Q: What is the target, and where does the binder sit?

A: It is a nucleotidyltransferase from Clostridia. The site is a mostly helical surface, with acidic and basic patches around exposed hydrophobic side chains. All structures and binding effects here are computed predictions, so experiments could tell a different story.

Q: Here is the target sequence: MIKLANKFDNFNKAVKRLNEANIAYKKNRDDDIYQDALIQRFEFTFELAWKTLREFMTDQGYQLEILSPKGVFAFAYQEGIISNETLWLDMLDSRNLTSHDYGHELAQTIADKISNRFCKELSNLAKYIFEKIK

And here is the starting minibinder, 69 residues long: RSFLDLTAEELDAYIAALEADPAAVGRHGRFPDAQVYVRHFEKATDPDRRREIAEIQLRQLRDPREYSQ

This is the structural model for those sequences.
């Protein structure tokens, strides 16, 4: 419980700051600094998200000693914790692409996915876990 | 005064610190996007743009809502 509560607190703060970066991105589409900041905040938030999800499932009594992100998402979908496994797989793919130098067009594509799809899904997970542990 | 208000002296001091050792200023407030602002500052040649970037980053470093590490 203490381990999960600490992980969740960090994840929840990261989601809040990601959503603020998204607001700034939407207002400043002509300035790449906001796009780059949004992408970096997504990378950080996504890493906390799947690790918090893994810790949450361990707290619920599942034996998840060695699971990849893909394994965590498949199991979370099977248990009804997330409703869209494909979206989480797209987040993982996007995170992997941003770990390399990437061109302006790819950055715009990823930033738009973060802005329009990923931020909401990450917020949904944070809300779900909060309601289960409050 | 708000913790996010900046004086010209604070901004000038931060710009001087960033020019002297950009990596060191990232240690005072751990933000996932800190290196984005450092990179954009180092690439910018326009002094007004450099000041703008430094101001954006400094406001984030002073934001108490960031997580402890």
């Amino acid at each position: 419980m203490i381990k999960l509560a600490n992980k969740f607190d960090n994840f929840n703060k990261a989601v809040k700051r990601l959503n603020e970066a998204n607001i700034a991105y939407k207002k400043n589409r002509d300035d790449d600094i906001y796009q780059d900041a949004l992408i970096q905040r997504f990378e950080f938030t996504f890493e906390l998200a799947w690790k918090t999800l893994r810790e949450f499932m361990t707290d619920q009594g599942y034996q998840l000693e060695i699971l990849s992100p893909k394994g965590v998402f498949a199991f979370a979908y099977q248990e009804g914790i997330i409703s869209n496994e494909t979206l989480w797989l797209d987040m993982l793919d996007s995170r992997n692409l941003t770990s390399h130098d990437y061109g302006h067009e790819l950055a715009q594509t990823i930033a738009d996915k973060i802005s329009n799809r990923f931020c909401k899904e990450l917020s949904n997970l944070a809300k779900y876990i909060f309601e289960k542990i409050k | 005064r708000s913790f996010l208000d900046l004086t010209a002296e604070e901004l000038d001091a931060y710009i001087a610190a960033l020019e002297a050792d950009p990596a060191a200023v990232g240690r005072h407030g751990r933000f996932p996007d800190a290196q984005v602002y450092v990179r954009h500052f180092e690439k910018a040649t326009d002094p007004d743009r450099r000041r703008e970037i430094a101001e954006i980053q400094l406001r984030q470093l002073r934001d108490p809502r960031e997580y402890s590490q």

How do they meet?

A: Through the binder's third and fourth helices. In helix 3, Pro32, Asp33, Val36, Tyr37 and His40 lie along the target from Phe44 to Asp32. In helix 4, Arg49 pairs with the target's Asp31, while Asp63 and Glu66 pair with its Arg17.

Q: What does H40R do to the starting design?

A: The candidate ranks far lower. Binder His40 rests against target Asp32 and Ile33 and hydrogen-bonds to Asp36. Arginine might seem suited to these acidic neighbours, but the mutant cannot be placed reliably on the target. The compact ring probably fits in a way that a long, flexible side chain cannot.

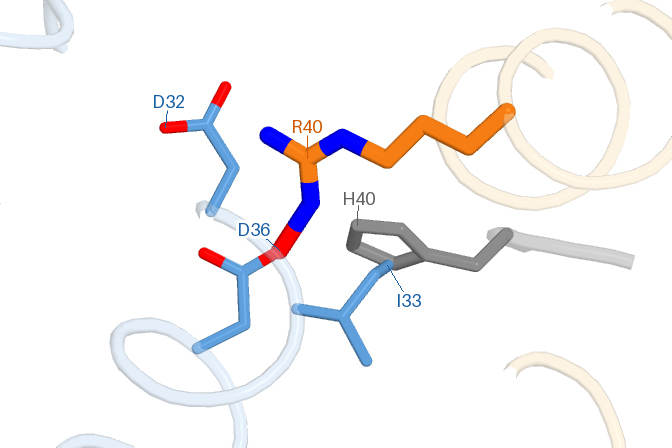
H40R, with the old side chain in gray, the new one in orange, and target Asp32, Ile33 and Asp36 in blue. Throughout, dashed lines are the polar contacts of just the one model drawn; a bond that most other predictions lack is treated as absent in the text.

Q: And R49K?

A: It is a far poorer predicted binder than the start. Binder Arg49 forms a salt bridge with target Asp31, whereas the lysine version has no dependable pose. Since the charge is unchanged, arginine's reach or its broad hydrogen-bonding group may be what matters.

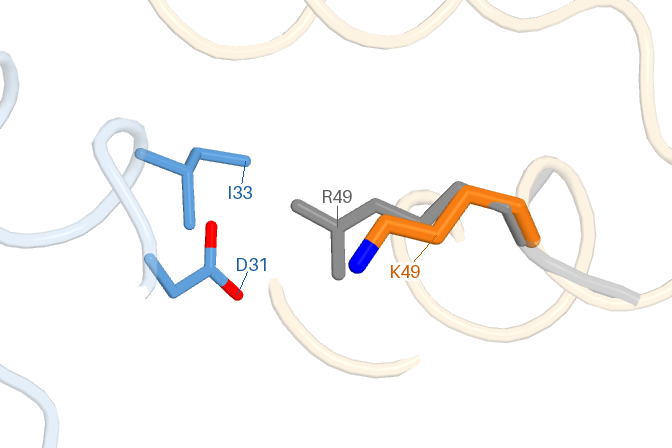
R49K laid onto the earlier design's pose, beside target Asp31 and Ile33.

Q: How does D63E+P64A fare?

A: It scores far above the start and becomes the best design so far. In helix 4, Asp63 pairs with target Arg17, but the longer Glu63 lies along Arg17 and bridges to Arg41 as well. Pro64 has no lasting contact, while Ala64 meets target Phe44. The binder shifts: its Phe3 and Leu4 reach Phe44, its Pro32 leaves that ring, and its Asp33 stops packing against target Ala37 and Arg41. Both the added reach and the removal of a helix-straining proline may help, but their shares cannot be separated.

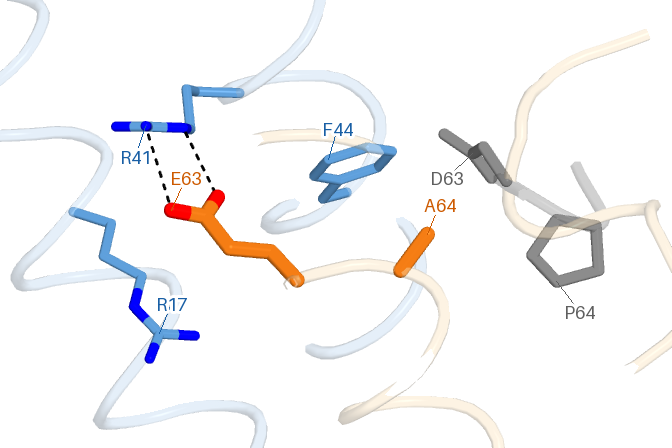
D63E+P64A with target Arg17, Arg41 and Phe44, the old binder laid onto the new pose.

Q: With those carried forward, what about H28E?

A: Predicted affinity is about the same, and the mutation is not kept. Neither histidine nor glutamate at this binder loop position holds a contact with the target. Binder Pro32 loses its contact with target His100, at no evident cost.

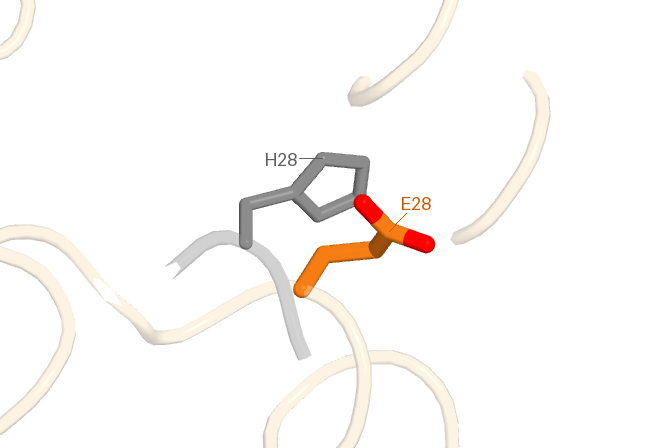
H28E, with no target residue near enough to draw.

Q: What happens with E52Q?

A: It ranks about level with the best design so far, so Glu52 stays. Either side chain hydrogen-bonds from helix 4 to target Tyr34, suggesting that this bond needs no charge. Binder Arg49 also settles against target Ile33, without apparent benefit.

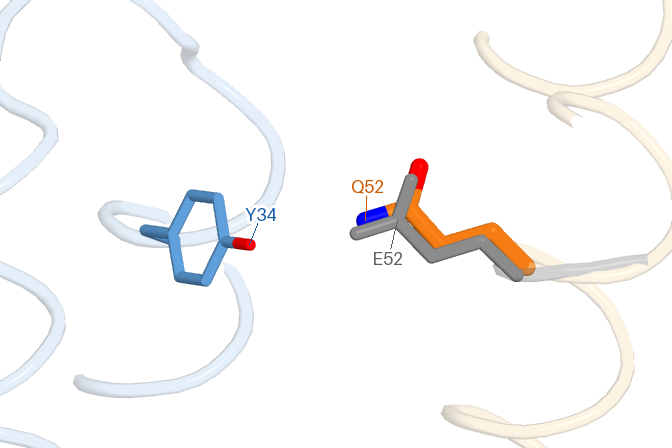
E52Q next to target Tyr34.

Q: And Q57L?

A: This candidate is a better predicted binder and is carried forward. The contacts do not explain why: neither residue at this helix 4 position steadily engages the target, and binder Asp33 and Tyr37 lose contacts with target Gln40. Leucine may stabilize the binder's own helix or core.

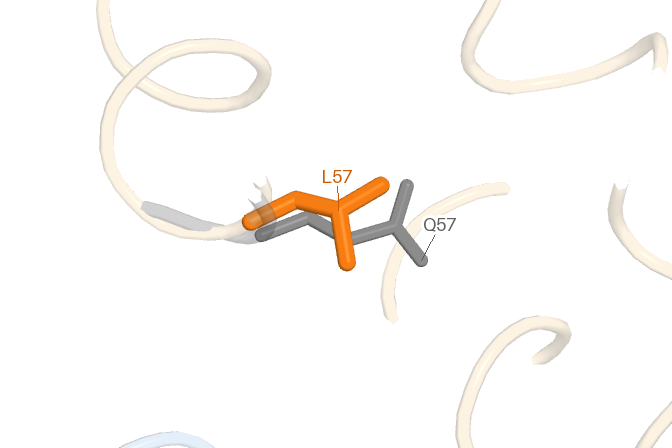
Q57L, with no target residue within drawing range.

Q: What does Y67W do?

A: Predicted affinity is far lower. Binder Tyr67, in helix 4, nestles among target Asn10, Ala14, Phe44 and Leu48, hydrogen-bonding to Arg17 and, through its backbone, to Asn10. Tryptophan keeps the packing and adds target Lys13, but loses those hydrogen bonds, and binder Glu66 loses its salt bridge to Lys13. A larger ring apparently cannot make up for the polar contacts.

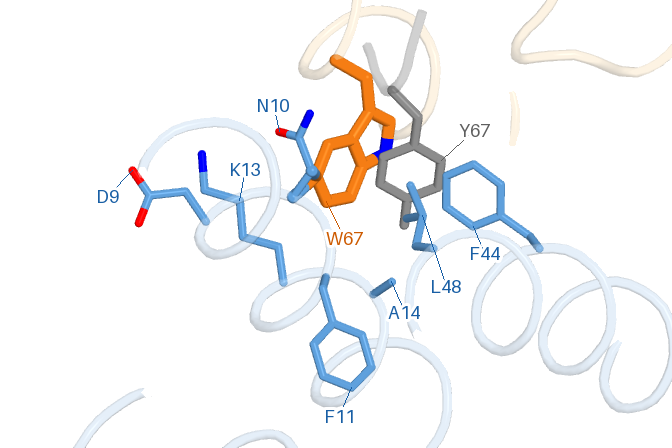
Y67W among target residues including Asn10, Lys13, Ala14, Phe44 and Leu48.

Q: How about Q60M?

A: It ranks higher and becomes the best design so far. Gln60, in binder helix 4, touches target Gln40 and Phe44 and hydrogen-bonds to the backbone of Ala37. Methionine gives up that bond but lies against Ala37, Gln40, Arg41 and Phe44. A flexible, nonpolar chain seems to suit the ring and the carbon-rich parts of its neighbours.

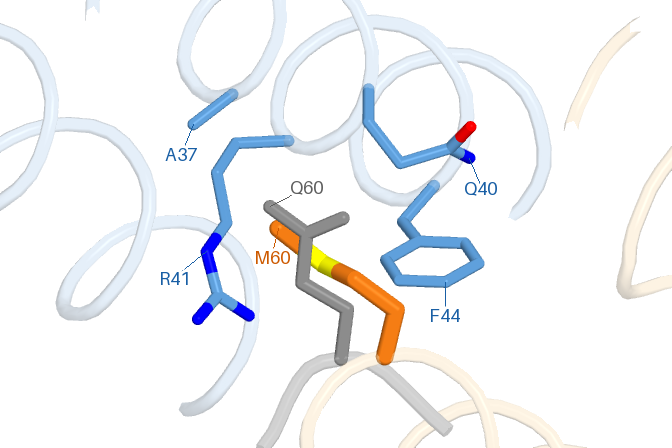
Q60M with target Ala37, Gln40, Arg41 and Phe44.

Q: What comes of E63K+Y67F?

A: The pair scores far below the best design so far. Binder Lys63 only grazes target Arg17 and Glu20, losing glutamate's salt bridges to Arg17 and Arg41. Binder Phe67, lacking the hydroxyl, leaves tyrosine's pocket for target Lys13, Lys16 and Arg17. The pose shifts, taking binder Phe3 off target Gln40 and Phe44. Either mutation could be responsible.

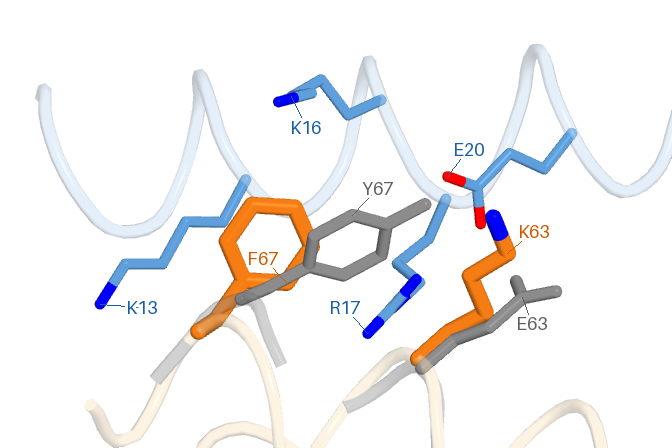
E63K+Y67F with target Lys13, Lys16, Arg17 and Glu20, the old binder laid onto the new pose.

Q: And E63K alone?

A: It too is a far poorer predicted binder. The salt bridges again give way to a faint brush with target Arg17 and Glu20, and the binder adopts a different pose, plausibly because the arginines repel lysine. This mutation suffices for a large drop, leaving the effect of Y67F unknown.

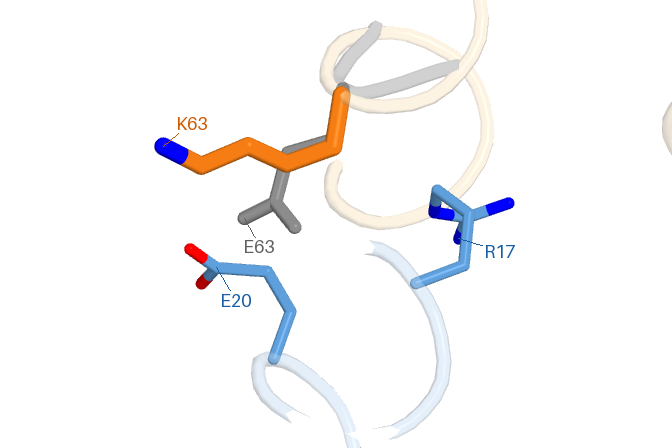
E63K near target Arg17 and Glu20, the old binder laid onto the new pose.

Q: How does L4P compare?

A: It ranks lower. Leu4, in the binder's N-terminal loop, leans on target Phe44 and Glu47. Proline keeps those neighbours and adds Glu43, while binder Arg1 and Ser2 gain hydrogen bonds to the target. The contacts therefore do not explain the drop, though proline may constrain the loop unfavorably.

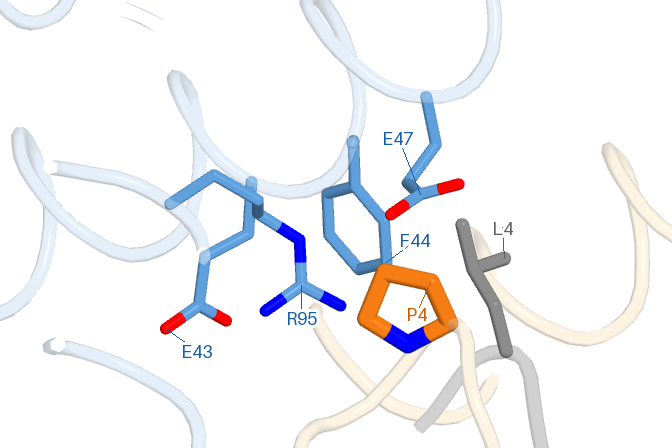
L4P with target Glu43, Phe44, Glu47 and Arg95.

Q: What about R49N+M60Q?

A: Its predicted affinity is far lower. The short Asn49 loses arginine's hold on target Asp31 and Ile33, and Gln60 keeps target Gln40 and Phe44 but not Ala37 or Arg41. M60Q undoes an earlier gain, so both mutations probably contribute.

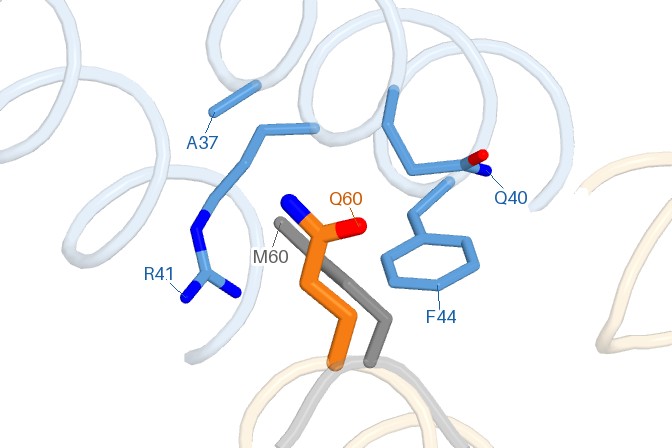
M60Q with target Ala37, Gln40, Arg41 and Phe44.

Q: And R49F+A64R?

A: This candidate ranks far lower. Binder Phe49 touches target Asp31 and Ile33 but cannot form arginine's salt bridge. Binder Arg64 meets target Phe44 as alanine does, though it brings positive charge toward a basic patch. The bridge from binder Arg39 to target Asp101 also disappears. Neither mutation can be blamed alone.

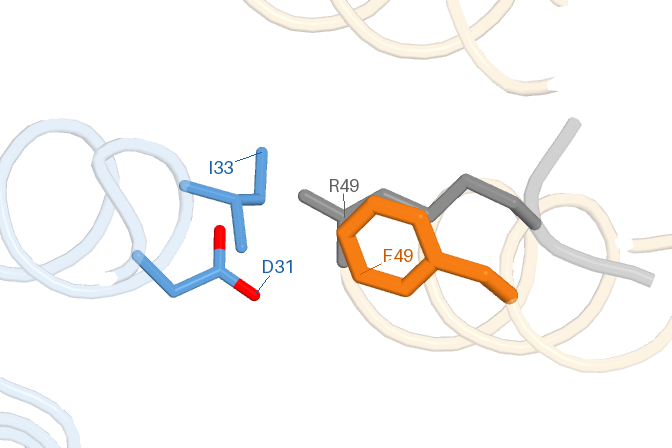
R49F beside target Asp31 and Ile33.

Q: What does A64E do?

A: It makes a poorer predicted binder. Glutamate trades alanine's contact with target Phe44 for salt bridges to Arg17 and Arg41. The pose shifts, separating binder Phe3 from target Gln40 and binder Leu4 from target Glu47. The new charge pairs seem not to repay the disturbed packing.

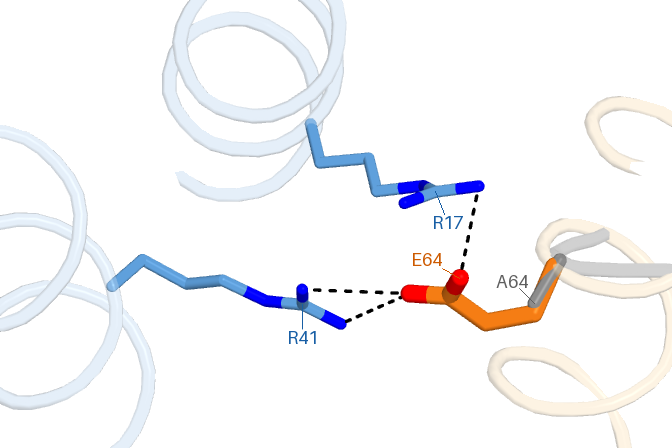
A64E with target Arg17 and Arg41, the old binder laid onto the new pose.

Q: How does E63Q fare?

A: It scores far below the best design so far. Binder Gln63 still lies along target Arg17, touches Phe44 and hydrogen-bonds to Arg41, but the salt bridges are gone, and binder Met60 slips off target Ala37. Glutamine is nearly glutamate's size, which points to the negative charge as the important feature.

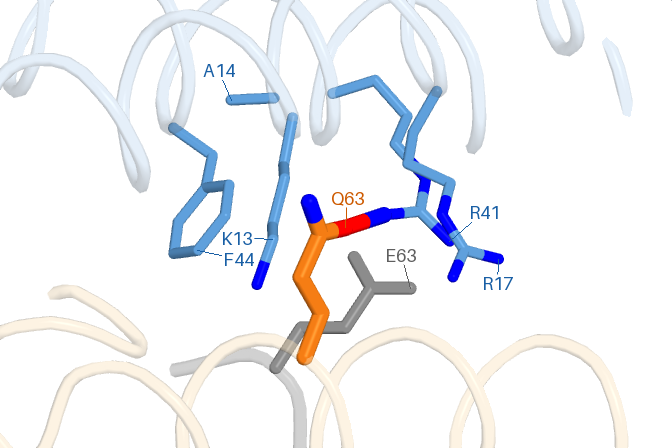
E63Q with target Lys13, Ala14, Arg17, Arg41 and Phe44.

Q: And H28E+A64L?

A: Predicted affinity is essentially unchanged, and neither mutation is kept. Binder position 28 still has no stable contact, and Leu64 rests on target Phe44 as alanine does. There appears to be room for a larger nonpolar residue, with no clear reward.

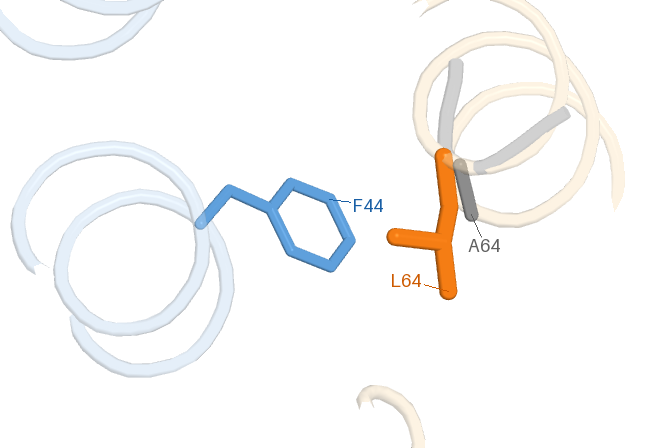
A64L against target Phe44.

Q: Which design is best overall?

A: The one carrying Q57L+Q60M+D63E+P64A. It ranks far higher than the start, and its interface is predicted with confidence.

Its sequence is: RSFLDLTAEELDAYIAALEADPAAVGRHGRFPDAQVYVRHFEKATDPDRRREIAEILLRMLREAREYSQ

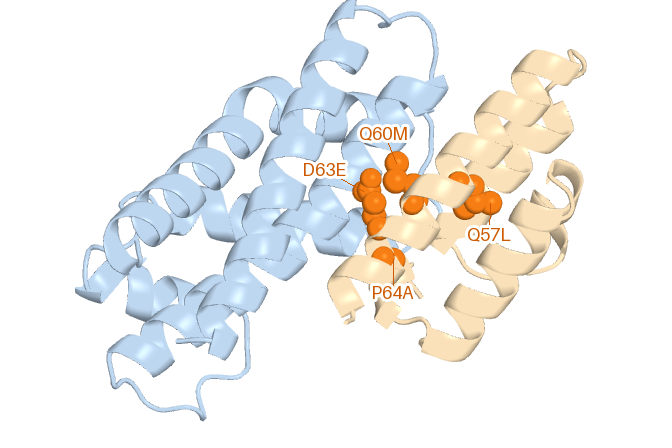
The final complex, with the target in pale blue, the binder in pale orange and the side chains of Q57L+Q60M+D63E+P64A as orange spheres.

Q: So what does this target want from a binder?

A: The predictions favor complementary charges on either side of a nonpolar centre. At the acidic end, they favor binder Arg49 against target Asp31 and binder His40 against target Asp36. At the basic end, they favor binder Glu63 bridging target Arg17 and Arg41, with binder Tyr67 supplying both a ring for the neighbouring pocket and a hydrogen bond to Arg17.

Around target Phe44, they favor nonpolar binder side chains: Phe3, Leu4, Met60, and alanine or probably leucine at 64. Leucine is also preferred at binder position 57, without a steady target contact.

On the binder, they disfavor neutralizing or reversing the charge at 63, enlarging His40 to arginine or Tyr67 to tryptophan, and replacing Arg49, even with lysine. Proline at 4 and glutamate at 64 are also worth avoiding, since both bring new polar contacts yet lower the predicted affinity.